Client: What is the target, and where is its site?

Consultant: It is a DUF5659 domain-containing protein from Lactococcus. The site spans its helical N-terminal stretch and neighbouring strands and loops. Every structure and binding outcome here is a computed prediction, not a measurement.

Client: Here is the target: MENLKDKMYFCYSNKQKDFLNQKGIASLFSARHAKTNKLFYVFYQSEELGQALTEFTEKKAEFFKNN

And the starting nanobody, numbered sequentially: QVQLQESGGGLVAAGGSLRLSCAASGNIRRIVAMGWYRQAPGKERELVASITINGITSYADSVKGRFTISRDNAKNTVYLAMASLKPEDTAVYYCAALAIESGLYYLTYEDLEVYWGQGTQVTVSS

Co-folded model of the target and the binder:
């Protein structure tokens, strides 16, 4: 069973966060992980987010193909 | 601690409308999302609609176009407007809130907690 907590996407990549922000998708909040001190951004897993994440993966793959 | 109080359930004829309300109280500044679940007899509890503190909504396919979730920022209250109701919408509807339990700057996944209301019955007669 899916719950509200499972709707949260934890993003640890500043590049991905910046891409999402450029698409108009804002994080709900950011924090540092209590154990690792790594900064992360929490996004709500909407259909819009899912499409943007797929696009990010495709553009990342295309970039590495050409460089 | 977050406390949730549902209201607005009841009996309604098929094709009718109903509006559920959920008022949050307690440590409400920590809430990052709220939603409505439902559980029909013999079925698993399912997430029907959700809304984030910045207004992003999501709906189960079975209710898209018929149900609308909204939030009153001033009252920290969420609403579920239910239209074109069908007998299969009959269920106990539960309000839920996702809240941060930890301090201001440092979190783990376990610091996100889901709080539940007591539920309100919605019955749609044919």
């Amino acid at each position: 069973m899916e719950n509200l907590k499972d709707k949260m996407y934890f993003c640890y990549s500043n590049k991905q966060k910046d891409f999402l922000n450029q698409k108009g998708i804002a994080s709900l909040f950011s924090a540092r992980h209590a154990k690792t001190n790594k900064l992360f951004y929490v996004f709500y897993q909407s259909e819009e987010l899912g499409q943007a994440l797929t696009e990010f993966t495709e553009k990342k793959a295309e970039f590495f193909k050409n460089n | 601690q977050v406390q949730l109080q549902e209201s607005g359930g009841g009996l309604v004829a098929a094709g009718g409308s109903l509006r559920l309300s959920c008022a949050a109280s307690g440590n409400i500044r920590r809430i990052v999302a709220m939603g409505w679940y439902r559980q029909a007899p013999g079925k698993e509890r399912e997430l029907v609609a959700s809304i984030t503190i910045n207004g992003i909504t999501s709906y189960a396919d079975s209710v898209k176009g018929r149900f609308t979730i909204s939030r009153d920022n001033a009252k920290n209250t969420v609403y579920l407007a239910m239209a074109s109701l069908k007998p299969e919408d009959t269920a106990v509807y539960y309000c839920a809130a996702l809240a941060i339990e930890s301090g201001l700057y440092y979190l783990t996944y376990e610091d996100l907690e889901v709080y539940w209301g007591q539920g309100t019955q919605v019955t749609v007669s044919s």

In round one, would you expect S to A at position 58 to loosen its hold?

Consultant: No, the predicted hold is about the same. This CDR2 serine hydrogen-bonds to target K7 and rests against Y44, while alanine only grazes Y44, so those contacts seem dispensable. The start remains the incumbent, our best so far.

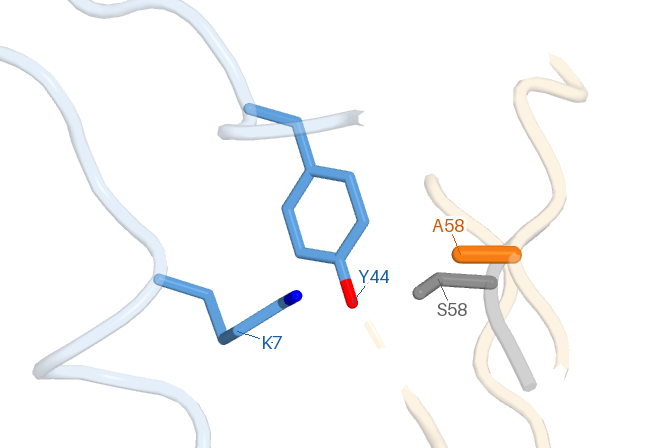
S to A at position 58 near target K7 and Y44, with the old side chain gray, the new orange and target residues blue. The close-ups each come from a single predicted structure, whose polar contacts are dashed; the discussion ignores those that don't recur across predictions.

Client: If I introduce A to E at position 33, Y to R at 106, L to F at 107 and Y to R at 109, does binding go down?

Consultant: Yes, predicted binding drops sharply, with no reliable pose. In the incumbent, CDR1's A33 grazes target L4 and M8, while the CDR3 positions cover target F29, R32, A34, K5 and F10. No single mutation can be blamed.

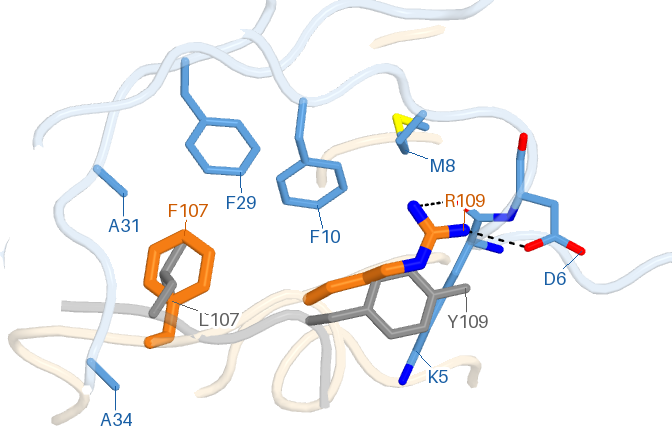
L to F at position 107 and Y to R at 109, with target K5, F10 and F29.

Client: Does L to W at position 107 reduce binding?

Consultant: Yes, the prediction is weaker and the pose uncertain. Leucine sits against target F29 and A31, pairing its backbone with R32 and A34. Tryptophan may be too bulky to allow that pairing.

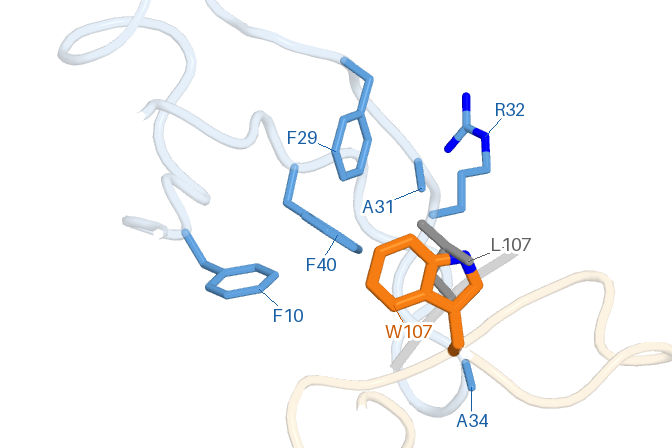
L to W at position 107, with target F29, A31, R32 and A34.

Client: What follows from Y to S at position 106 with E to Y at 110?

Consultant: Decline, as predicted, with no dependable pose. Binder Y106 lies against target R32 and A34, whereas E110 only brushes K5. Lost packing could matter, but the mutations aren't separated.

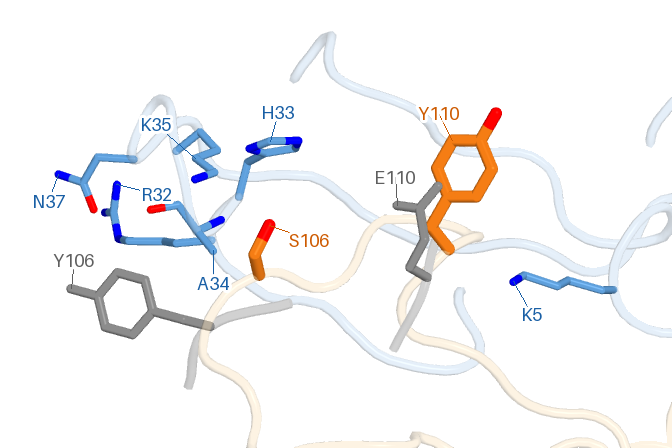
Y to S at position 106 and E to Y at 110, laid onto the incumbent's pose near target K5, R32 and A34.

Client: If we swap in S to K at position 50, I to V at 100, Y to I at 109 and L to R at 112, does it hold differently?

Consultant: Yes, it is predicted to hold far worse, with no settled pose. The original residues meet target Y44, F29, K5 and F10. New positive charges near target lysines may be unwelcome, though the cause is unresolved.

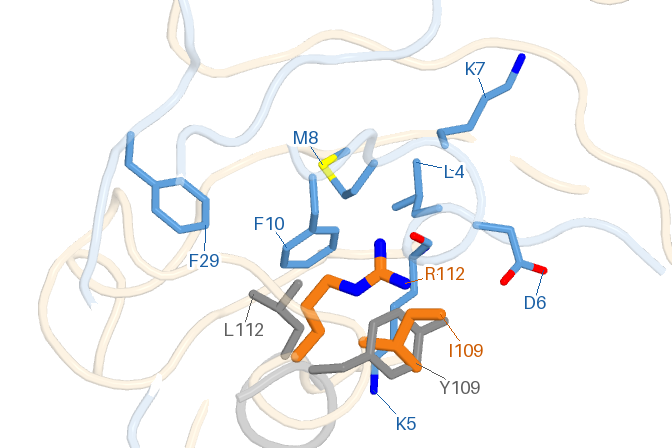
Y to I at position 109 and L to R at 112, laid onto the incumbent's pose near target K5 and F10.

Client: Would you expect A to Y at position 33, S to N at 50, L to F at 107 and Y to L at 109 to loosen the hold?

Consultant: Yes, the computed hold loosens, and the pose is unreliable. Three side chains grow at the interface, and binder Y109 loses the hydroxyl suited to bonding with target D6. Their effects can't be untangled.

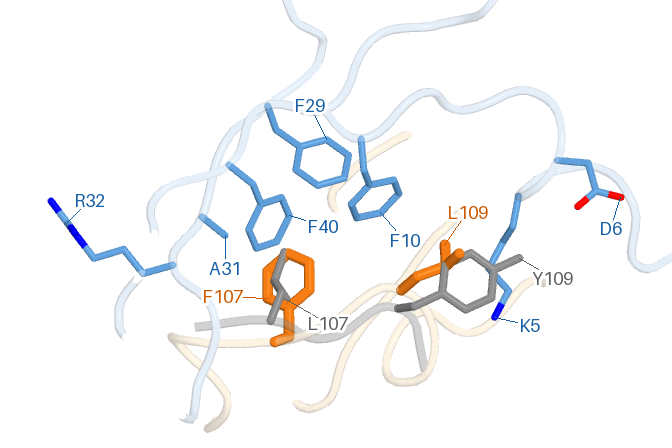
L to F at position 107 and Y to L at 109, with target D6, F10 and F29.

Client: So if I introduce L to S at position 112, does binding go down?

Consultant: Yes, predicted binding falls steeply, leaving no trustworthy pose. This CDR3 leucine nestles against target K5 and F10, and its backbone bonds to K5. Small, polar serine probably leaves that hydrophobic patch unfilled.

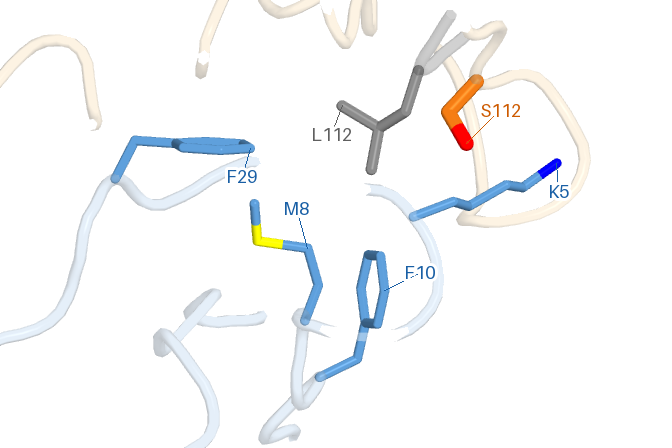
L to S at position 112, with target K5 and F10.

Client: Does Y to P at position 109 reduce binding?

Consultant: No, it increases predicted binding. Proline gives up tyrosine's bond to target D6 and packing on K5, but keeps the backbone bond to K5 and fits against F10 and F40. Its compact ring may suit these aromatics and stiffen CDR3. Elsewhere, CDR1 gains contact with target L28 and F29, while CDR2 loses some with Y44. This becomes the incumbent.

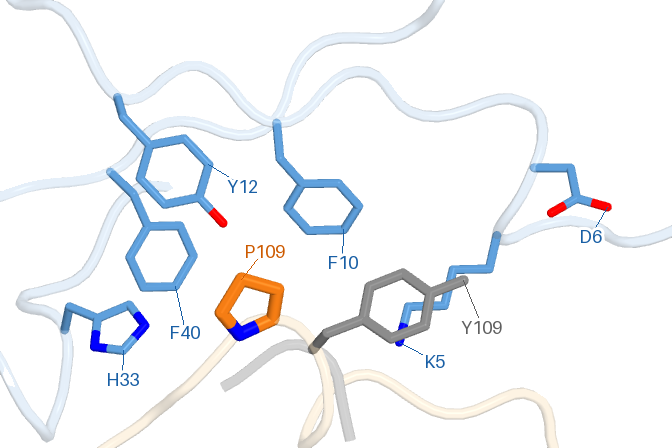
Y to P at position 109, with target K5, D6, F10 and F40.

Client: Give me a verdict on N to M at position 54.

Consultant: Decline, in the prediction. Either CDR2 residue touches target L28, but with methionine, binder V32 and I53 leave L28 and R30 leaves F29. The longer chain may displace its neighbours, despite gains elsewhere.

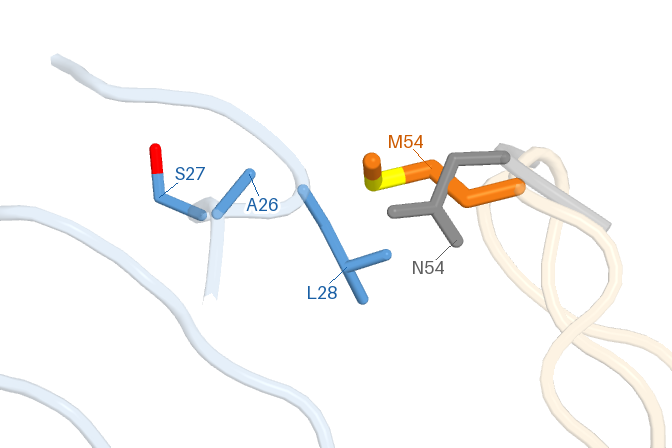
N to M at position 54, with target A26, S27 and L28.

Client: If we swap in P to W at position 109, does the hold change?

Consultant: Yes, the modelled hold weakens. Tryptophan keeps the backbone bond to target K5 and packs on K5 and F10, but misses F40, and the CDR1 gains disappear. It resembles tyrosine, suggesting shape matters more here than size.

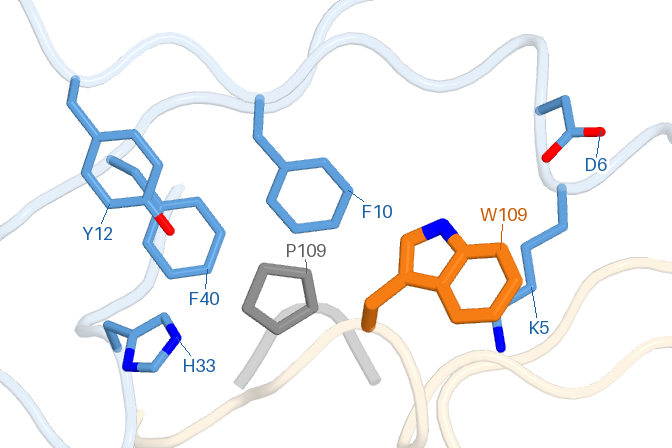
P to W at position 109, with target K5, F10 and F40.

Client: Would you expect R to Y at position 30 to loosen the hold?

Consultant: No, the predicted hold is essentially unchanged. Both CDR1 residues lean on target F29. Tyrosine adds a hydrogen bond to L28's backbone without evident benefit, so the incumbent stays.

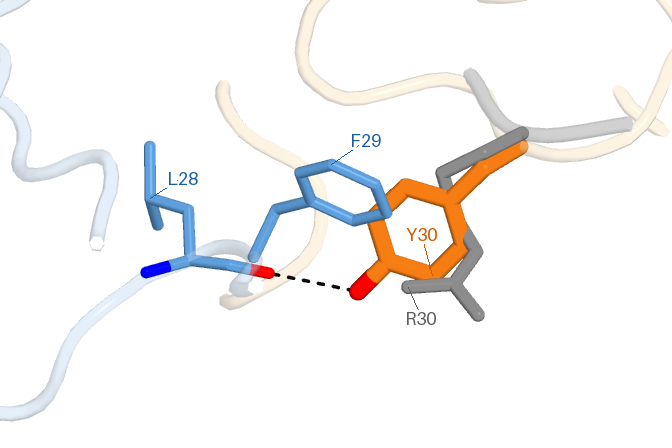
R to Y at position 30, with target L28 and F29.

Client: And if I introduce G to D at position 35, does binding go down?

Consultant: Yes, it is predicted to drop. Glycine hardly reaches target L4, while aspartate presses against it and forms a salt bridge with K7. But framework Y37 loses its bond to L4's backbone, and framework L47 comes off K7. This spot probably lacks room for a charged side chain.

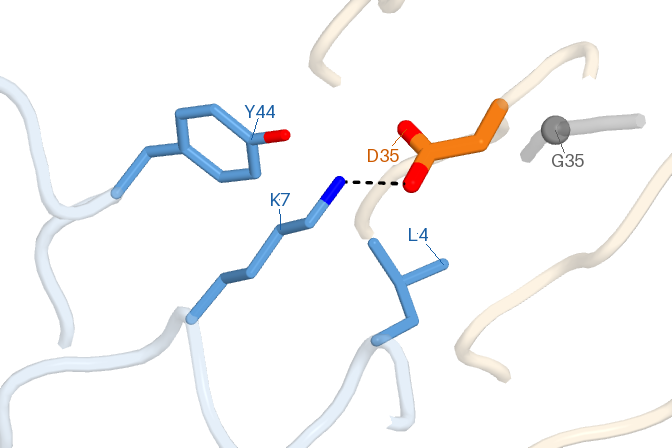
G to D at position 35, with target L4, K7 and Y44.

Client: Does V to D at position 114 reduce binding?

Consultant: No, computed binding increases. This CDR3 valine only skims target N3, L4 and K5. Aspartate packs on N3 and hydrogen-bonds to the backbone of L4 and K5, plausibly capping the helix's start, where free amides welcome a negative charge. Although some contact with target L28 goes, this becomes the incumbent.

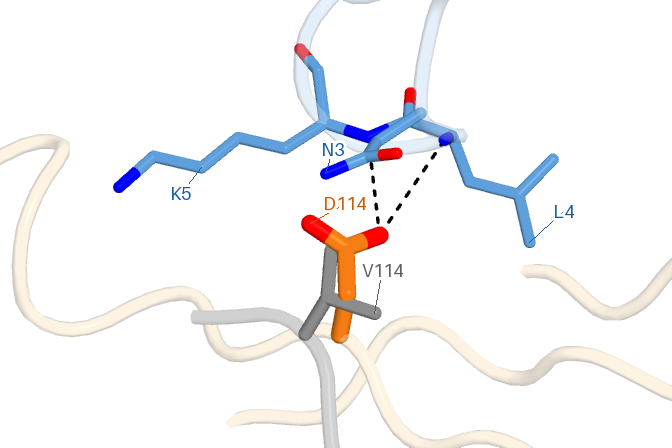
V to D at position 114, with target N3, L4 and K5.

Client: A verdict on R to K at position 30 with S to E at 58?

Consultant: Improvement, as modelled. Binder R30 has no stable contact in the incumbent, and S58 just grazes target Y44. Lysine now packs on target F29, glutamate forms a salt bridge with K7 and a hydrogen bond to Y44, and the L28 contacts return. Charge pairing is a plausible cause, though neither mutation is isolated. Both carry forward.

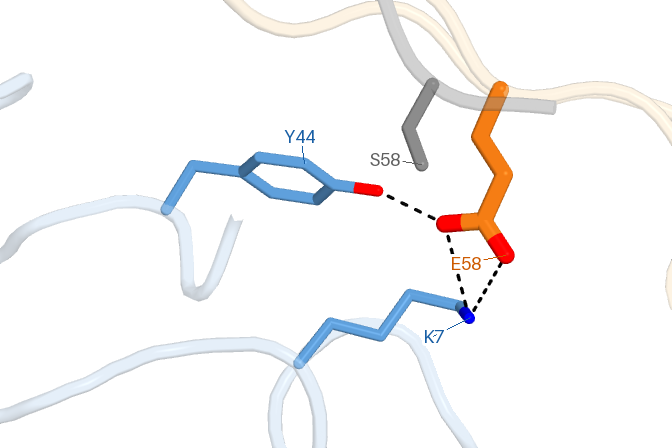
S to E at position 58, with target K7 and Y44.

Client: If we swap in K to V at position 30 and L to F at 107, does it hold differently?

Consultant: Not really; the prediction is much as before. Valine still meets target F29. Phenylalanine keeps contact with target A31 and the backbone bond to A34, but loses F29 and the bond to R32. The pair is tolerated, and the incumbent stays.

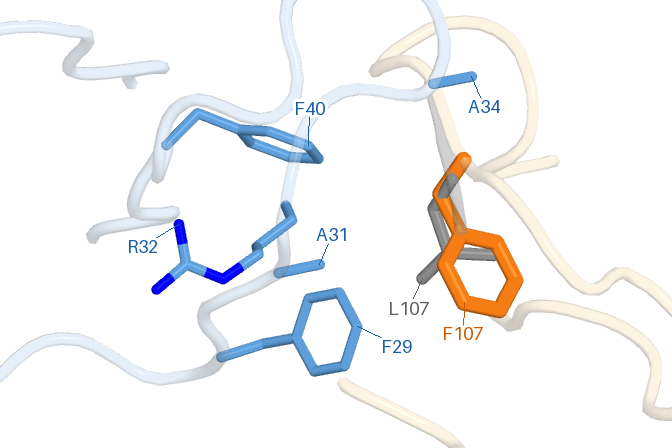
L to F at position 107, with target F29, A31, R32 and A34.

Client: Would you expect L to R at position 104, Y to E at 105, Y to R at 106 and L to V at 107 to loosen the hold?

Consultant: No, the predicted hold tightens. Binder 104 makes no lasting contact either way, and 105 goes from none to brushing target A31 and R32. Arginine at 106 keeps tyrosine's contacts with target R32, A34 and N37, adding packing on N37. Valine trades target F29 and A31 for F40 while preserving the backbone pairing, perhaps because it favors strand geometry. The credit is shared, and all four join the incumbent.

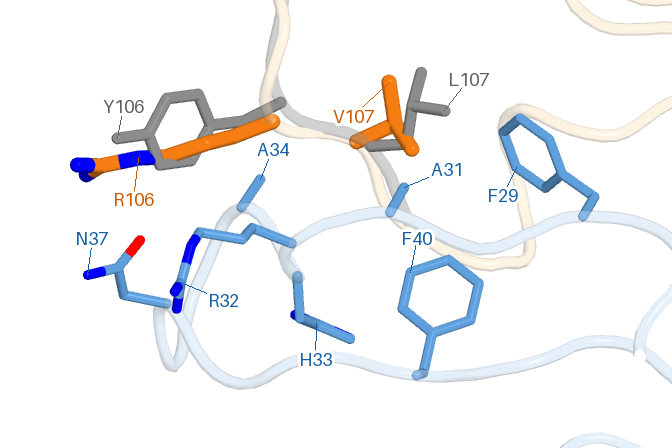
Y to R at position 106 and L to V at 107, with target R32, A34, N37 and F40.

Client: If I introduce V to S at position 32, does binding go down?

Consultant: Yes, predicted binding drops. This CDR1 valine spans target L28 and F29, but serine reaches only F29, and binder N54 also leaves L28. That patch appears to prefer a hydrophobic partner.

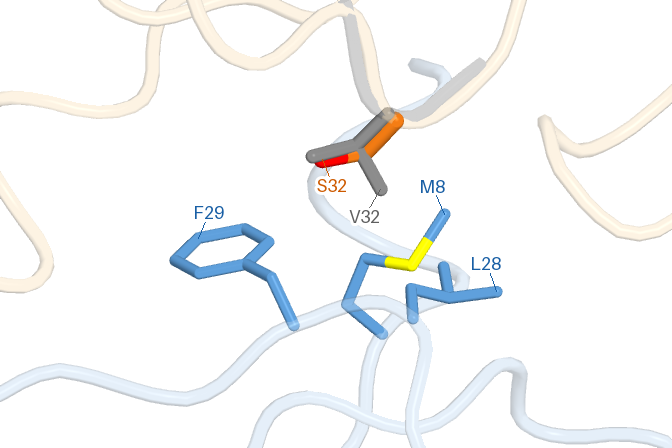
V to S at position 32, with target M8, L28 and F29.

Client: Which design comes out best?

Consultant: The round sixteen incumbent, with a confident modelled interface and far better predicted binding than the start: QVQLQESGGGLVAAGGSLRLSCAASGNIRKIVAMGWYRQAPGKERELVASITINGITEYADSVKGRFTISRDNAKNTVYLAMASLKPEDTAVYYCAALAIESGRERVTPEDLEDYWGQGTQVTVSS

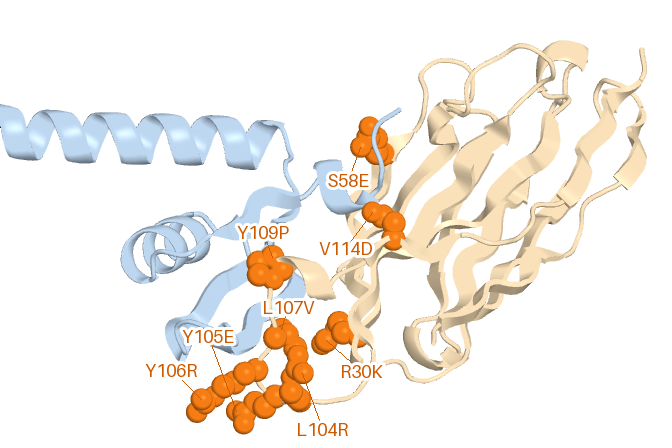
The final complex, with the target pale blue, the binder pale orange and side chains that differ from the start as orange spheres.

Client: What does this target want from a binder?

Consultant: The predictions favor hydrophobic side chains of modest size: binder P109 and L112 against target F10 and its neighbours, and V32 across L28 and F29. They favor aspartate at 114 for the backbone of target L4 and K5. Glutamate at 58 facing target K7, and valine at 107 pairing its backbone with R32 and A34, also fit, though each arrives with other mutations. Binder position 30 seems permissive. Avoid serine at 32 or 112, tryptophan at 107 or 109, methionine at 54, and aspartate at 35, where even a new salt bridge comes with weaker predicted binding.